# A nanobody against the helix and strand face of an Sce7726 family protein

The surface covered by the binder comprised a helix near the target's N-terminus, the exposed edge of a neighbouring strand, and nearby loops, including the C-terminal tail. The target was an Sce7726 family protein from Actinomycetes, possibly a single domain of it, and the binder was a 122-residue nanobody. All structures here were predictions, and every statement about binding was inferred from them without any measurement.

Target sequence: MRDSDIRLALTARLATKYESQPDTQIRHELGLCAGRTRVDVAVINGHISGFEIKSDQDKLTRLEVQAELYSRVLDRASLVTTDRYLDQAAEMVPPWWGVWLALPGKRVVRLRNVRRGSRNPSPNPFSVAQLLWRDEAMALLRERGNHRGLSKAPRWFVWERLAETLELGELQAEVRRVLRTREDWPTRP

Starting nanobody: QVQLVESGGGSAQPGGSLRLSCAVSGSGIRVKRAGWFRQAPGKQRELVARILAIDGEKNYADSVKGRFTISRDNGWNTVYLQSNSLKPEDSAVYYCNVFVLNFRTLVGRFYWGQGTQVTVSS

Predicted complex (target, then binder):
């Protein structure tokens, strides 16, 4: 069972799940932690949810590192994998992660929830701020009068200032709002 | 970017038929799912029908099963709702809804039409 088959089924499932929440965005290959990783499928609405696909063609070599990086940023995270990897991969991600099993179907892969996920207990504010482009983060600081000295600063200083300026819950809400309204996403990563 | 234009609404007698159309336009997009929702005054918006691109699977609200049929042309340029055996309780504003993936940016979004009124006289 290939990554593309699971990805198609997951995307269809998510589009159906959120069909009554019209501000939902589904983003493939969302960059996290300033490009250190990319989550396979992200859902941006009242949460930032990420889905990591481990198909039969994949290795689990990077999964623990991916899970650590995703856990800095995401409100919810899920592993989507096959029978081959289910038991091993489920132990490599934090217990608050959801786990989905991909099964063969007639025309499409079927998805079964094996473990319900919960909310991330410990997002990192700096890593959450890194979801924003420099100009987006600067705009939020300008709205709050806390942009002094940053006009020529590298984006790391802008993200740091933003993470210090906003309480975590407010930061997360602003990041979700900005991402949902962003129109000029780059072409394929 | 993506634009939806609904048509085919209007008045009908009980037992009559209407065919709703939703023209979908945009560059660099693929429709992955389409649906029709409706909202009567004072009611919550409800799903009427959906169709998935992945396998052509269709789902209907219980209240319209056997009477309504969702379809689309081969290119997903138009999505249809054939509404037969209309009842007064089918009176509502009908909204076309699509989930579209931009294959250049890999961003998927929902788009909604402005709505078209269906009125079935009592």
């Amino acid at each position: 069972m290939r990554d593309s088959d699971i990805r198609l089924a997951l995307t269809a499932r998510l589009a159906t799940k959120y069909e009554s929440q019209p501000d939902t965005q589904i983003r493939h290959e969302l960059g996290l932690c300033a490009g250190r990783t990319r989550v396979d499928v992200a859902v941006i609405n009242g949460h930032i949810s990420g889905f990591e696909i481990k198909s039969d063609q994949d290795k689990l070599t990077r999964l623990e590192v991916q899970a650590e990086l995703y856990s800095r940023v995401l409100d919810r995270a899920s592993l989507v994998t096959t029978d081959r990897y289910l038991d091993q991969a489920a132990e490599m991600v934090p217990p608050w992660w959801g786990v989905w099993l991909a099964l063969p179907g007639k025309r499409v892969v079927r998805l079964r929830n094996v473990r319900r996920g919960s909310r991330n207990p410990s997002p990192n504010p700096f890593s959450v701020a890194q979801l924003l482009w420099r100009d987006e983060a600067m705009a939020l600081l300008r709205e709050r009068g806390n942009h002094r000295g940053l006009s020529k600063a590298p984006r790391w200083f802008v993200w740091e200032r933003l993470a210090e300026t906003l309480e975590l819950g407010e930061l997360q809400a602003e990041v979700r709002r900005v991402l949902r309204t962003r129109e000029d996403w780059p072409t394929r990563p | 970017q993506v634009q939806l234009v609904e048509s085919g609404g209007g008045s009908a007698q009980p037992g009559g038929s209407l065919r709703l159309s939703c023209a979908v336009s945009g560059s660099g997009i693929r429709v992955k799912r389409a649906g029709w929702f409706r909202q009567a005054p004072g009611k919550q918006r409800e799903l009427v029908a959906r169709i998935l691109a992945i396998d052509g699977e269709k789902n209907y609200a219980d209240s319209v099963k056997g009477r309504f049929t969702i379809s689309r042309d081969n290119g997903w340029n138009t999505v249809y709702l054939q509404s037969n055996s209309l009842k007064p309780e089918d009176s509502a504003v009908y909204y076309c809804n699509v989930f579209v993936l931009n294959f250049r940016t890999l961003v998927g979004r929902f788009y909604w039409g402005q709505g078209t009124q269906v009125t079935v006289s009592s």

Numbering runs sequentially along each chain, not by an antibody scheme. In the starting model, the binder's R33 (CDR1) and R50 (CDR2) formed salt bridges with target E19, just past the helix. CDR3 lay along the target's strand, with binder L106 and G108 hydrogen-bonded, backbone to backbone, to target H28 and I26. Each step placed mutations in the running best, initially this starting nanobody, and was compared with it.

## The glutamate and the strand edge

Step 1 combined R33V, R50S, I54L and G108S, and predicted affinity decreased sharply. The variant had no reliable pose, so its contacts could not be read. Neither valine nor serine could replace the arginines' salt bridges to target E19, a plausible cause, although the group of mutations left the blame unassigned.

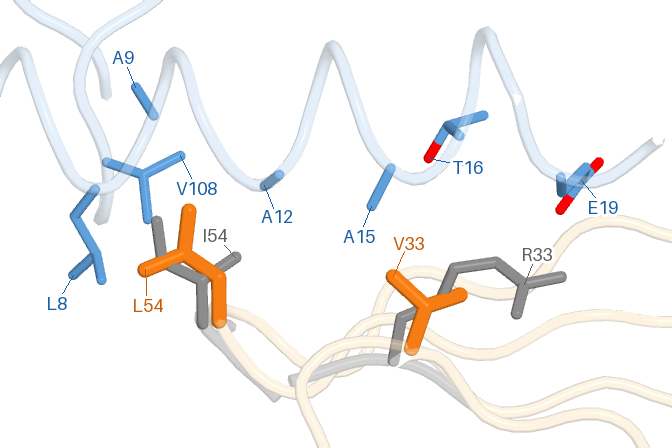
I54L and R33V are shown near target L8, A15, E19 and V108, with old side chains gray, new ones orange and target residues blue. Dashes in these pictures mark polar contacts in a single prediction; some don't hold up in repeat predictions, and the text doesn't count them.

Step 2, with R50Y, V107L, G108M and F110D, ranked far worse and yielded no dependable model of the complex. Binder F110 had rested against target A15, Y18, E19 and T24. Aspartate there would trade a broad nonpolar ring for a negative charge near a glutamate, one of several possible liabilities.

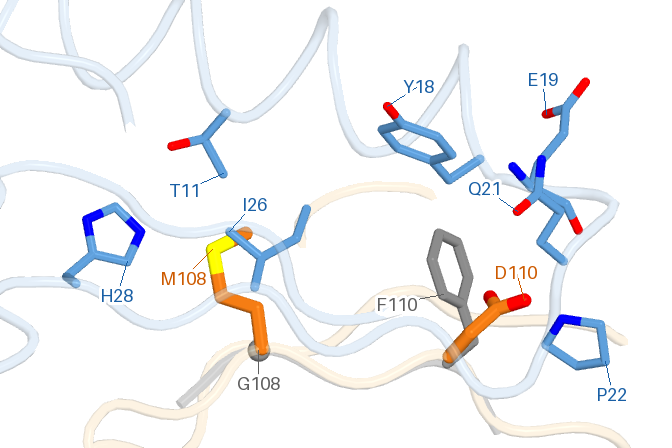
F110D and G108M are overlaid on the earlier pose, near target Y18, E19, I26 and H28.

Step 3 made the single CDR3 mutation L106I, which was predicted to destabilize the complex greatly. Isoleucine still lay against target H28, E29 and R188, but the backbone hydrogen bond to H28 disappeared. Isoleucine branches closer to the main chain than leucine does, and that shape may have fitted poorly at the strand edge.

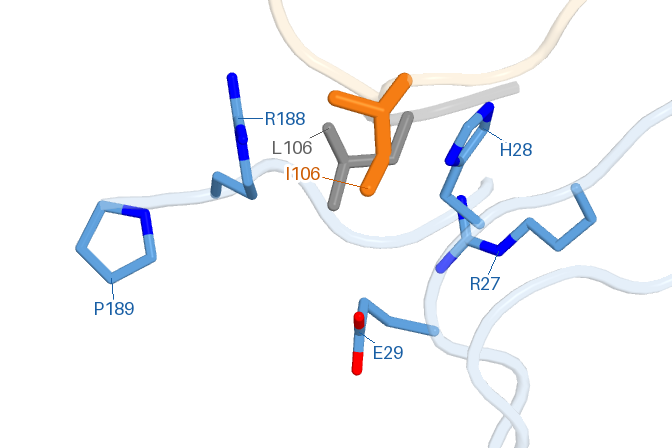
L106I is shown beside target H28, E29 and R188.

In step 4, N97H at the base of CDR3 lowered predicted affinity. Asparagine had only grazed target E19, whereas histidine pressed against it. Elsewhere, binder R109 lost its hydrogen bond to the backbone of target R180, so the closer local contact may have come at the expense of the loop's overall fit.

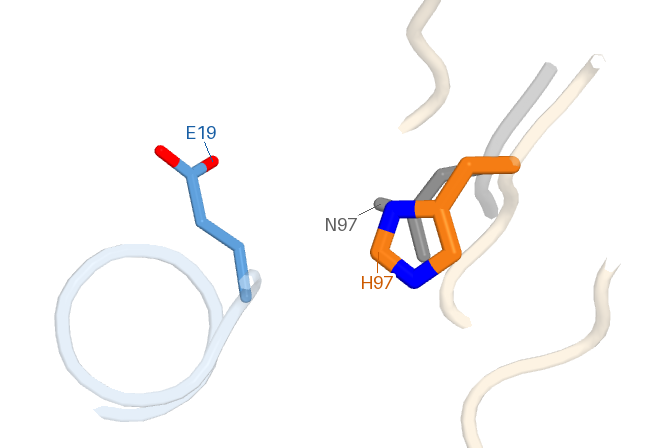
N97H is shown next to target E19.

## CDR3 and its supporting contacts

Step 5 brought together R50H, D55Y, L101S and R109Q and ranked far worse. No convincing pose emerged. Previously, binder R50 had paired with target E19, binder D55 had hydrogen-bonded to target R107, and binder R109 had reached the backbone of target R180 and R182. Polar contacts were therefore put at risk in several places at once.

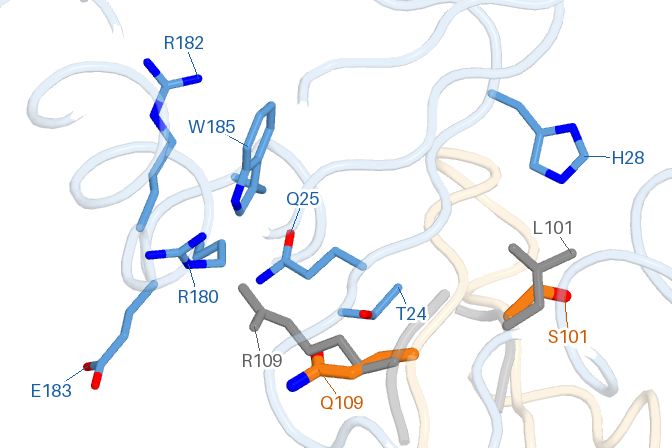
R109Q and L101S are shown with target H28, R180, R182 and W185.

For step 6, the mutations were N97D, F99I, R104P and F110A, and predicted affinity fell steeply. The binder could not be placed with confidence. Its F99 had bridged target A15 and I26, and shrinking both phenylalanines probably left nonpolar surface uncovered. Proline also lacks the amide hydrogen, which might have mattered where binder R104 had bonded to the backbone of target R188.

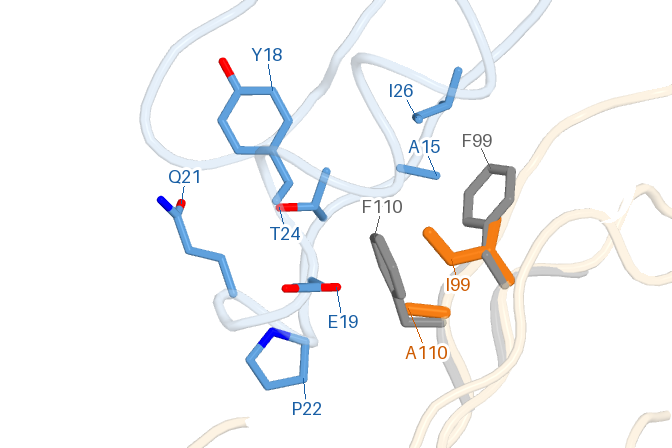
F110A and F99I are superimposed on the earlier pose, near target A15, Y18, T24 and I26.

R33Y, R50N, N97R and G108I, in step 7, were predicted to destabilize the complex severely. With the pose again uncertain, any explanation was tentative. Both original partners of target E19 were gone, and the new arginine at binder position 97 did not rescue the combination. Isoleucine also added bulk where glycine had sat against the target's strand.

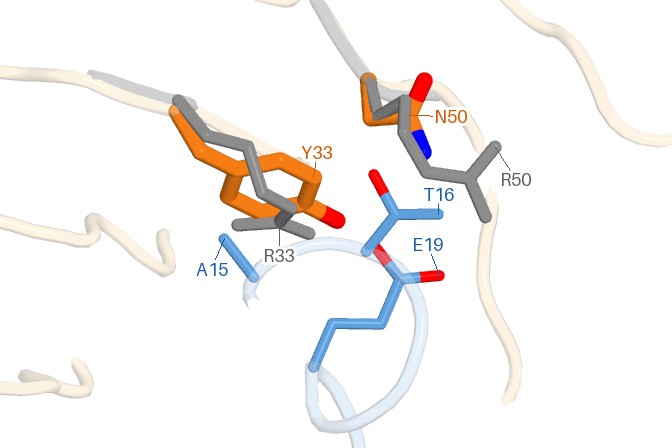
R33Y and R50N are laid onto the earlier pose, beside target A15, T16 and E19.

## The rim and the target's tail

Step 8 tested K32L in CDR1, and the design ranked worse. Lysine had brushed target L8, and leucine made only glancing contact with L8 and T11, burying little of its nonpolar surface. Binder R104 gained contact with target T187, while binder R109 lost its bond to target R180. These small shifts did not clearly explain the result.

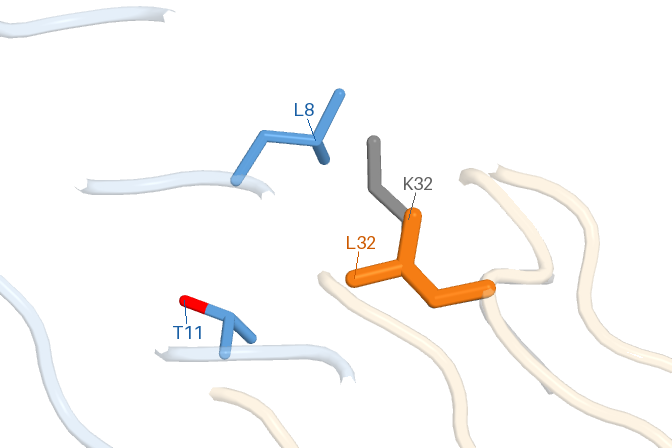
K32L is shown near target L8 and T11.

Predicted affinity decreased with T105L in step 9. This CDR3 residue kept its backbone hydrogen bond to target R27, but its packing moved from target W185 to T187. Binder D55 also lost contact with target V108, and the bond from binder R109 to target R180 vanished. The larger side chain may have shifted how the nanobody sat.

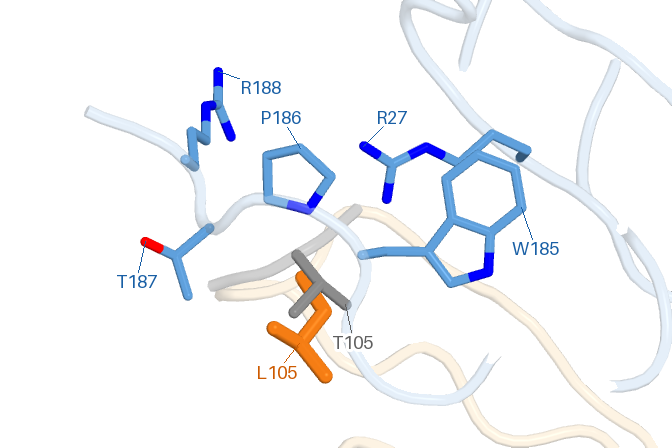
T105L is shown among target R27, W185 and T187.

Step 10 introduced L106T, which was predicted to destabilize the complex. Threonine preserved the backbone pairing with target H28 and added a hydrogen bond to that residue's backbone, yet it no longer packed against target E29. As in step 8, binder R104 gained target T187 and binder R109 lost target R180. Together with L106I, this suggested that leucine's shape suited the site better than a side chain branched near the backbone.

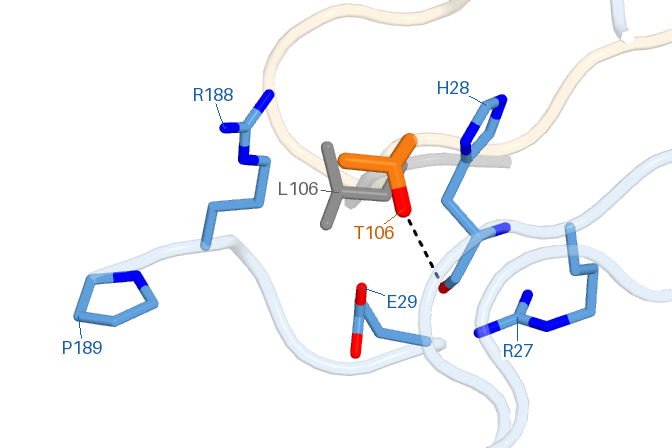
L106T is shown beside target H28, E29 and R188.

## CDR2 and the aromatic side chains

Step 11 carried R50Y, I54V, L106I and F110R, and ranked far worse. It gave no trustworthy pose. L106I had already been costly alone. In addition, valine shortened the binder side chain that had covered target L8 and V108, and arginine replaced the ring that had rested on target A15 and Y18.

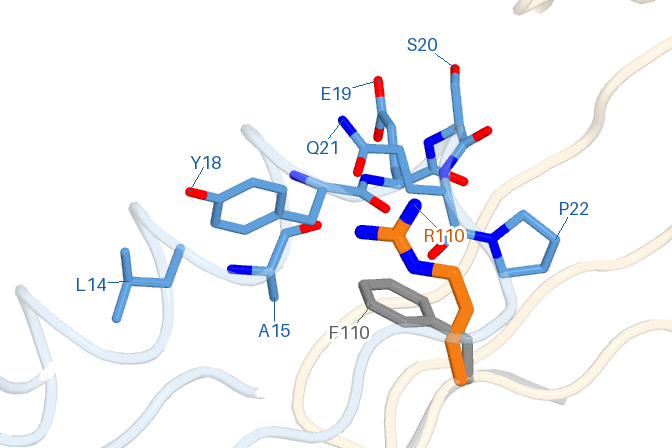
F110R is overlaid on the earlier pose, near target A15, Y18 and E19.

In step 12, R50Y, N97S, F99Y and F103Y produced a large decrease in predicted affinity. The placement of the binder was unresolved. Tyrosine at position 99 would bring a hydroxyl toward nonpolar target A15 and I26, but the simultaneous loss of the charge at position 50 prevented any separate verdict on it.

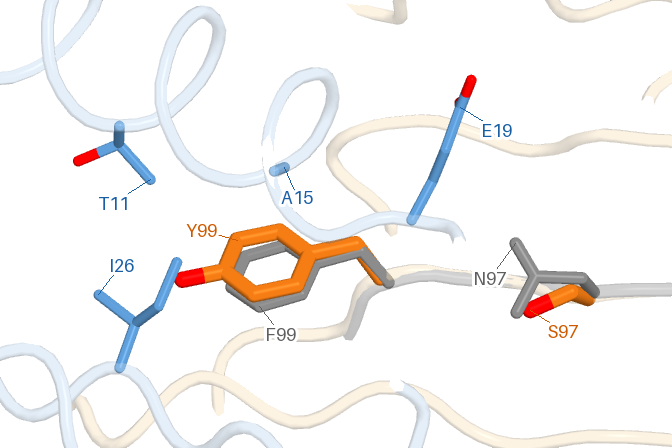
F99Y and N97S are superimposed on the earlier pose, with target T11, A15, E19 and I26.

Step 13 isolated R50Y, which ranked far worse. Tyrosine still leaned on target T16, but it could not form the salt bridge with E19. A new hydrogen bond from binder R33 to target T16 and new packing of binder T105 on target T187 did not compensate. The charge pair therefore appeared important, and its loss might have sufficed to explain every earlier step that mutated position 50.

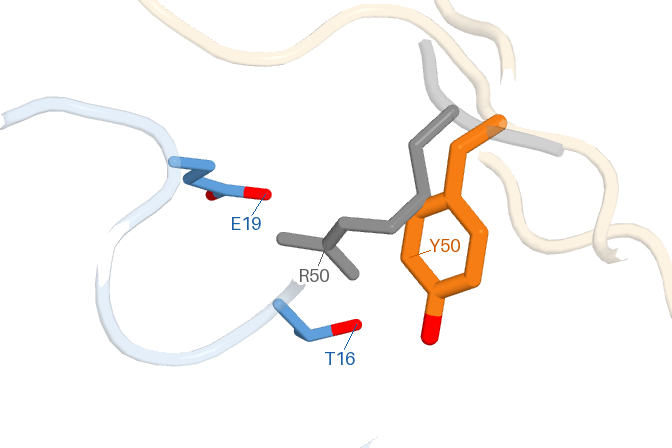
R50Y is shown beside target T16 and E19.

F103Y alone, in step 14, left predicted affinity essentially unchanged. Phenylalanine had only skimmed target R188, and tyrosine made no persistent contact. Binder T105 lost its backbone hydrogen bond to target R27 at no evident cost. Position 103 seemed peripheral enough to accept an extra hydroxyl, but the starting nanobody remained the running best.

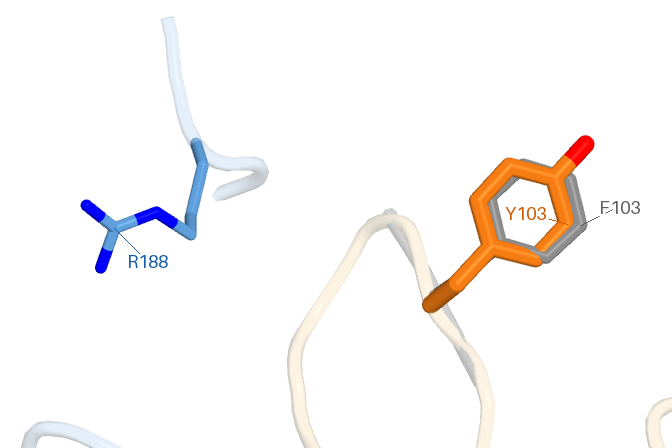
F103Y is shown near target R188.

## CDR1 and the strand-facing side of CDR3

Step 15 joined K32L, R33S, F103E and V107I, and was predicted to destabilize the complex markedly. Binder I107 kept valine's contacts with target Q25, R27 and W185, while L32 only brushed target T11 and E103 made no lasting contact. Serine at position 33 lost both the packing on target A15 and the salt bridge to E19. Binder R50 also slipped off target T16, and binder R109 off target R180. The missing salt bridge was a likely contributor, though it was not tested separately.

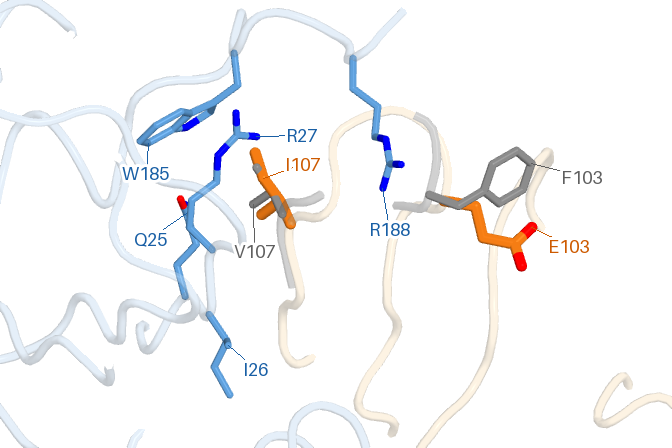
V107I and F103E are shown with target Q25, R27, W185 and R188.

With R33K in step 16, predicted affinity increased. Lysine retained the salt bridge to target E19 and the contact with A15, and now packed against T16 in place of E19. Unlike the valine, tyrosine and serine tried here, it kept the positive charge, and its slimmer tip may have fitted the helix better than arginine's. This design became the running best.

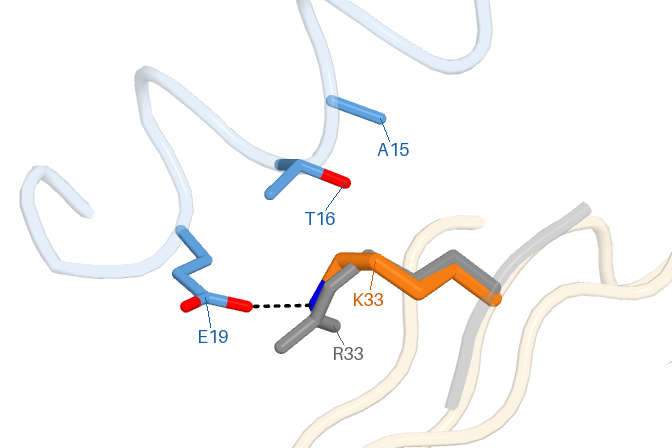
R33K is shown beside target A15, T16 and E19.

Step 17 added K32Q, K58T, V100A and V107I to the R33K design and ranked better, becoming the new running best. Binder Q32 lightly touched target L8 and T11, where lysine in that design had made no steady contact. Positions 58 and 100 stayed off the target. Binder I107 packed on target Q25 and R27 but gave up W185, and binder R104 gained contact with target T187. The contacts offered no clear cause, and no single mutation could be credited.

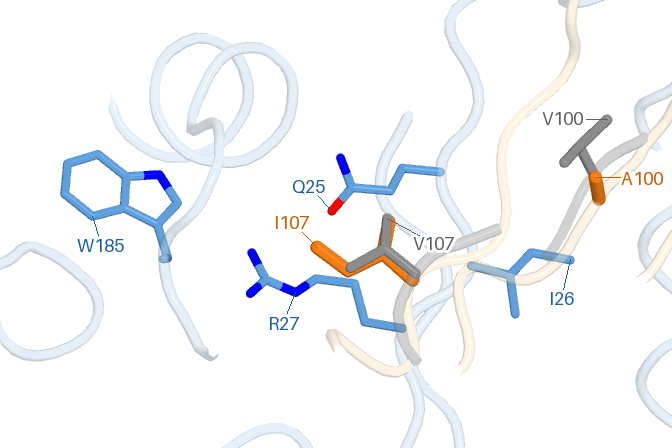
V107I and V100A are shown with target Q25, I26, R27 and W185.

## The whole interface

The best design overall carried K32Q, R33K, K58T, V100A and V107I. It ranked far better than the starting nanobody, and its interface was predicted with confidence.

Final nanobody: QVQLVESGGGSAQPGGSLRLSCAVSGSGIRVQKAGWFRQAPGKQRELVARILAIDGETNYADSVKGRFTISRDNGWNTVYLQSNSLKPEDSAVYYCNVFALNFRTLIGRFYWGQGTQVTVSS

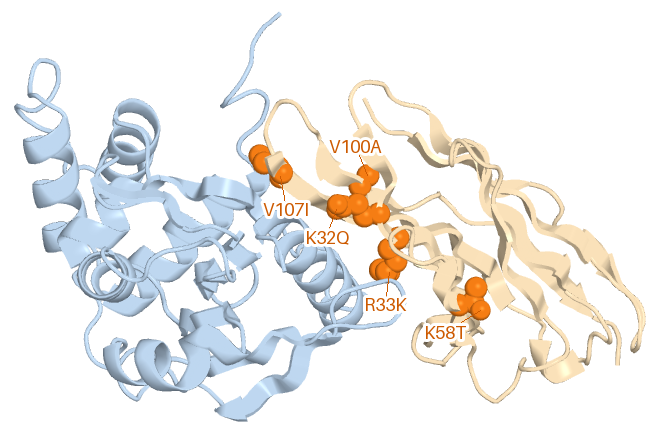
The final complex is shown with the target pale blue, the binder pale orange and the side chains that differ from the start as orange spheres.

The predictions favored two positive side chains around target E19: lysine at binder position 33 and arginine at 50. Along the target's strand, they favored leucine at binder position 106 with its backbone bond to target H28 intact, and were compatible with valine or isoleucine at 107. Binder G108 paired with target I26, F99 and F110 covered the patch around target A15, and I54 covered target L8 and V108. Those residues were mutated only in groups, so the case for keeping glycine and these nonpolar side chains was less direct. Binder R109 reached the backbone of target R180 and R182, and its R180 bond was missing in several lower-ranked designs.

The predictions argued against removing either positive charge near target E19, most directly at binder position 50, and against isoleucine or threonine at 106. They also disfavored histidine at 97 and leucine at 32 or 105. Above all, they favored preserving the salt bridges and the strand pairing, whose loss was not offset by new contacts nearby.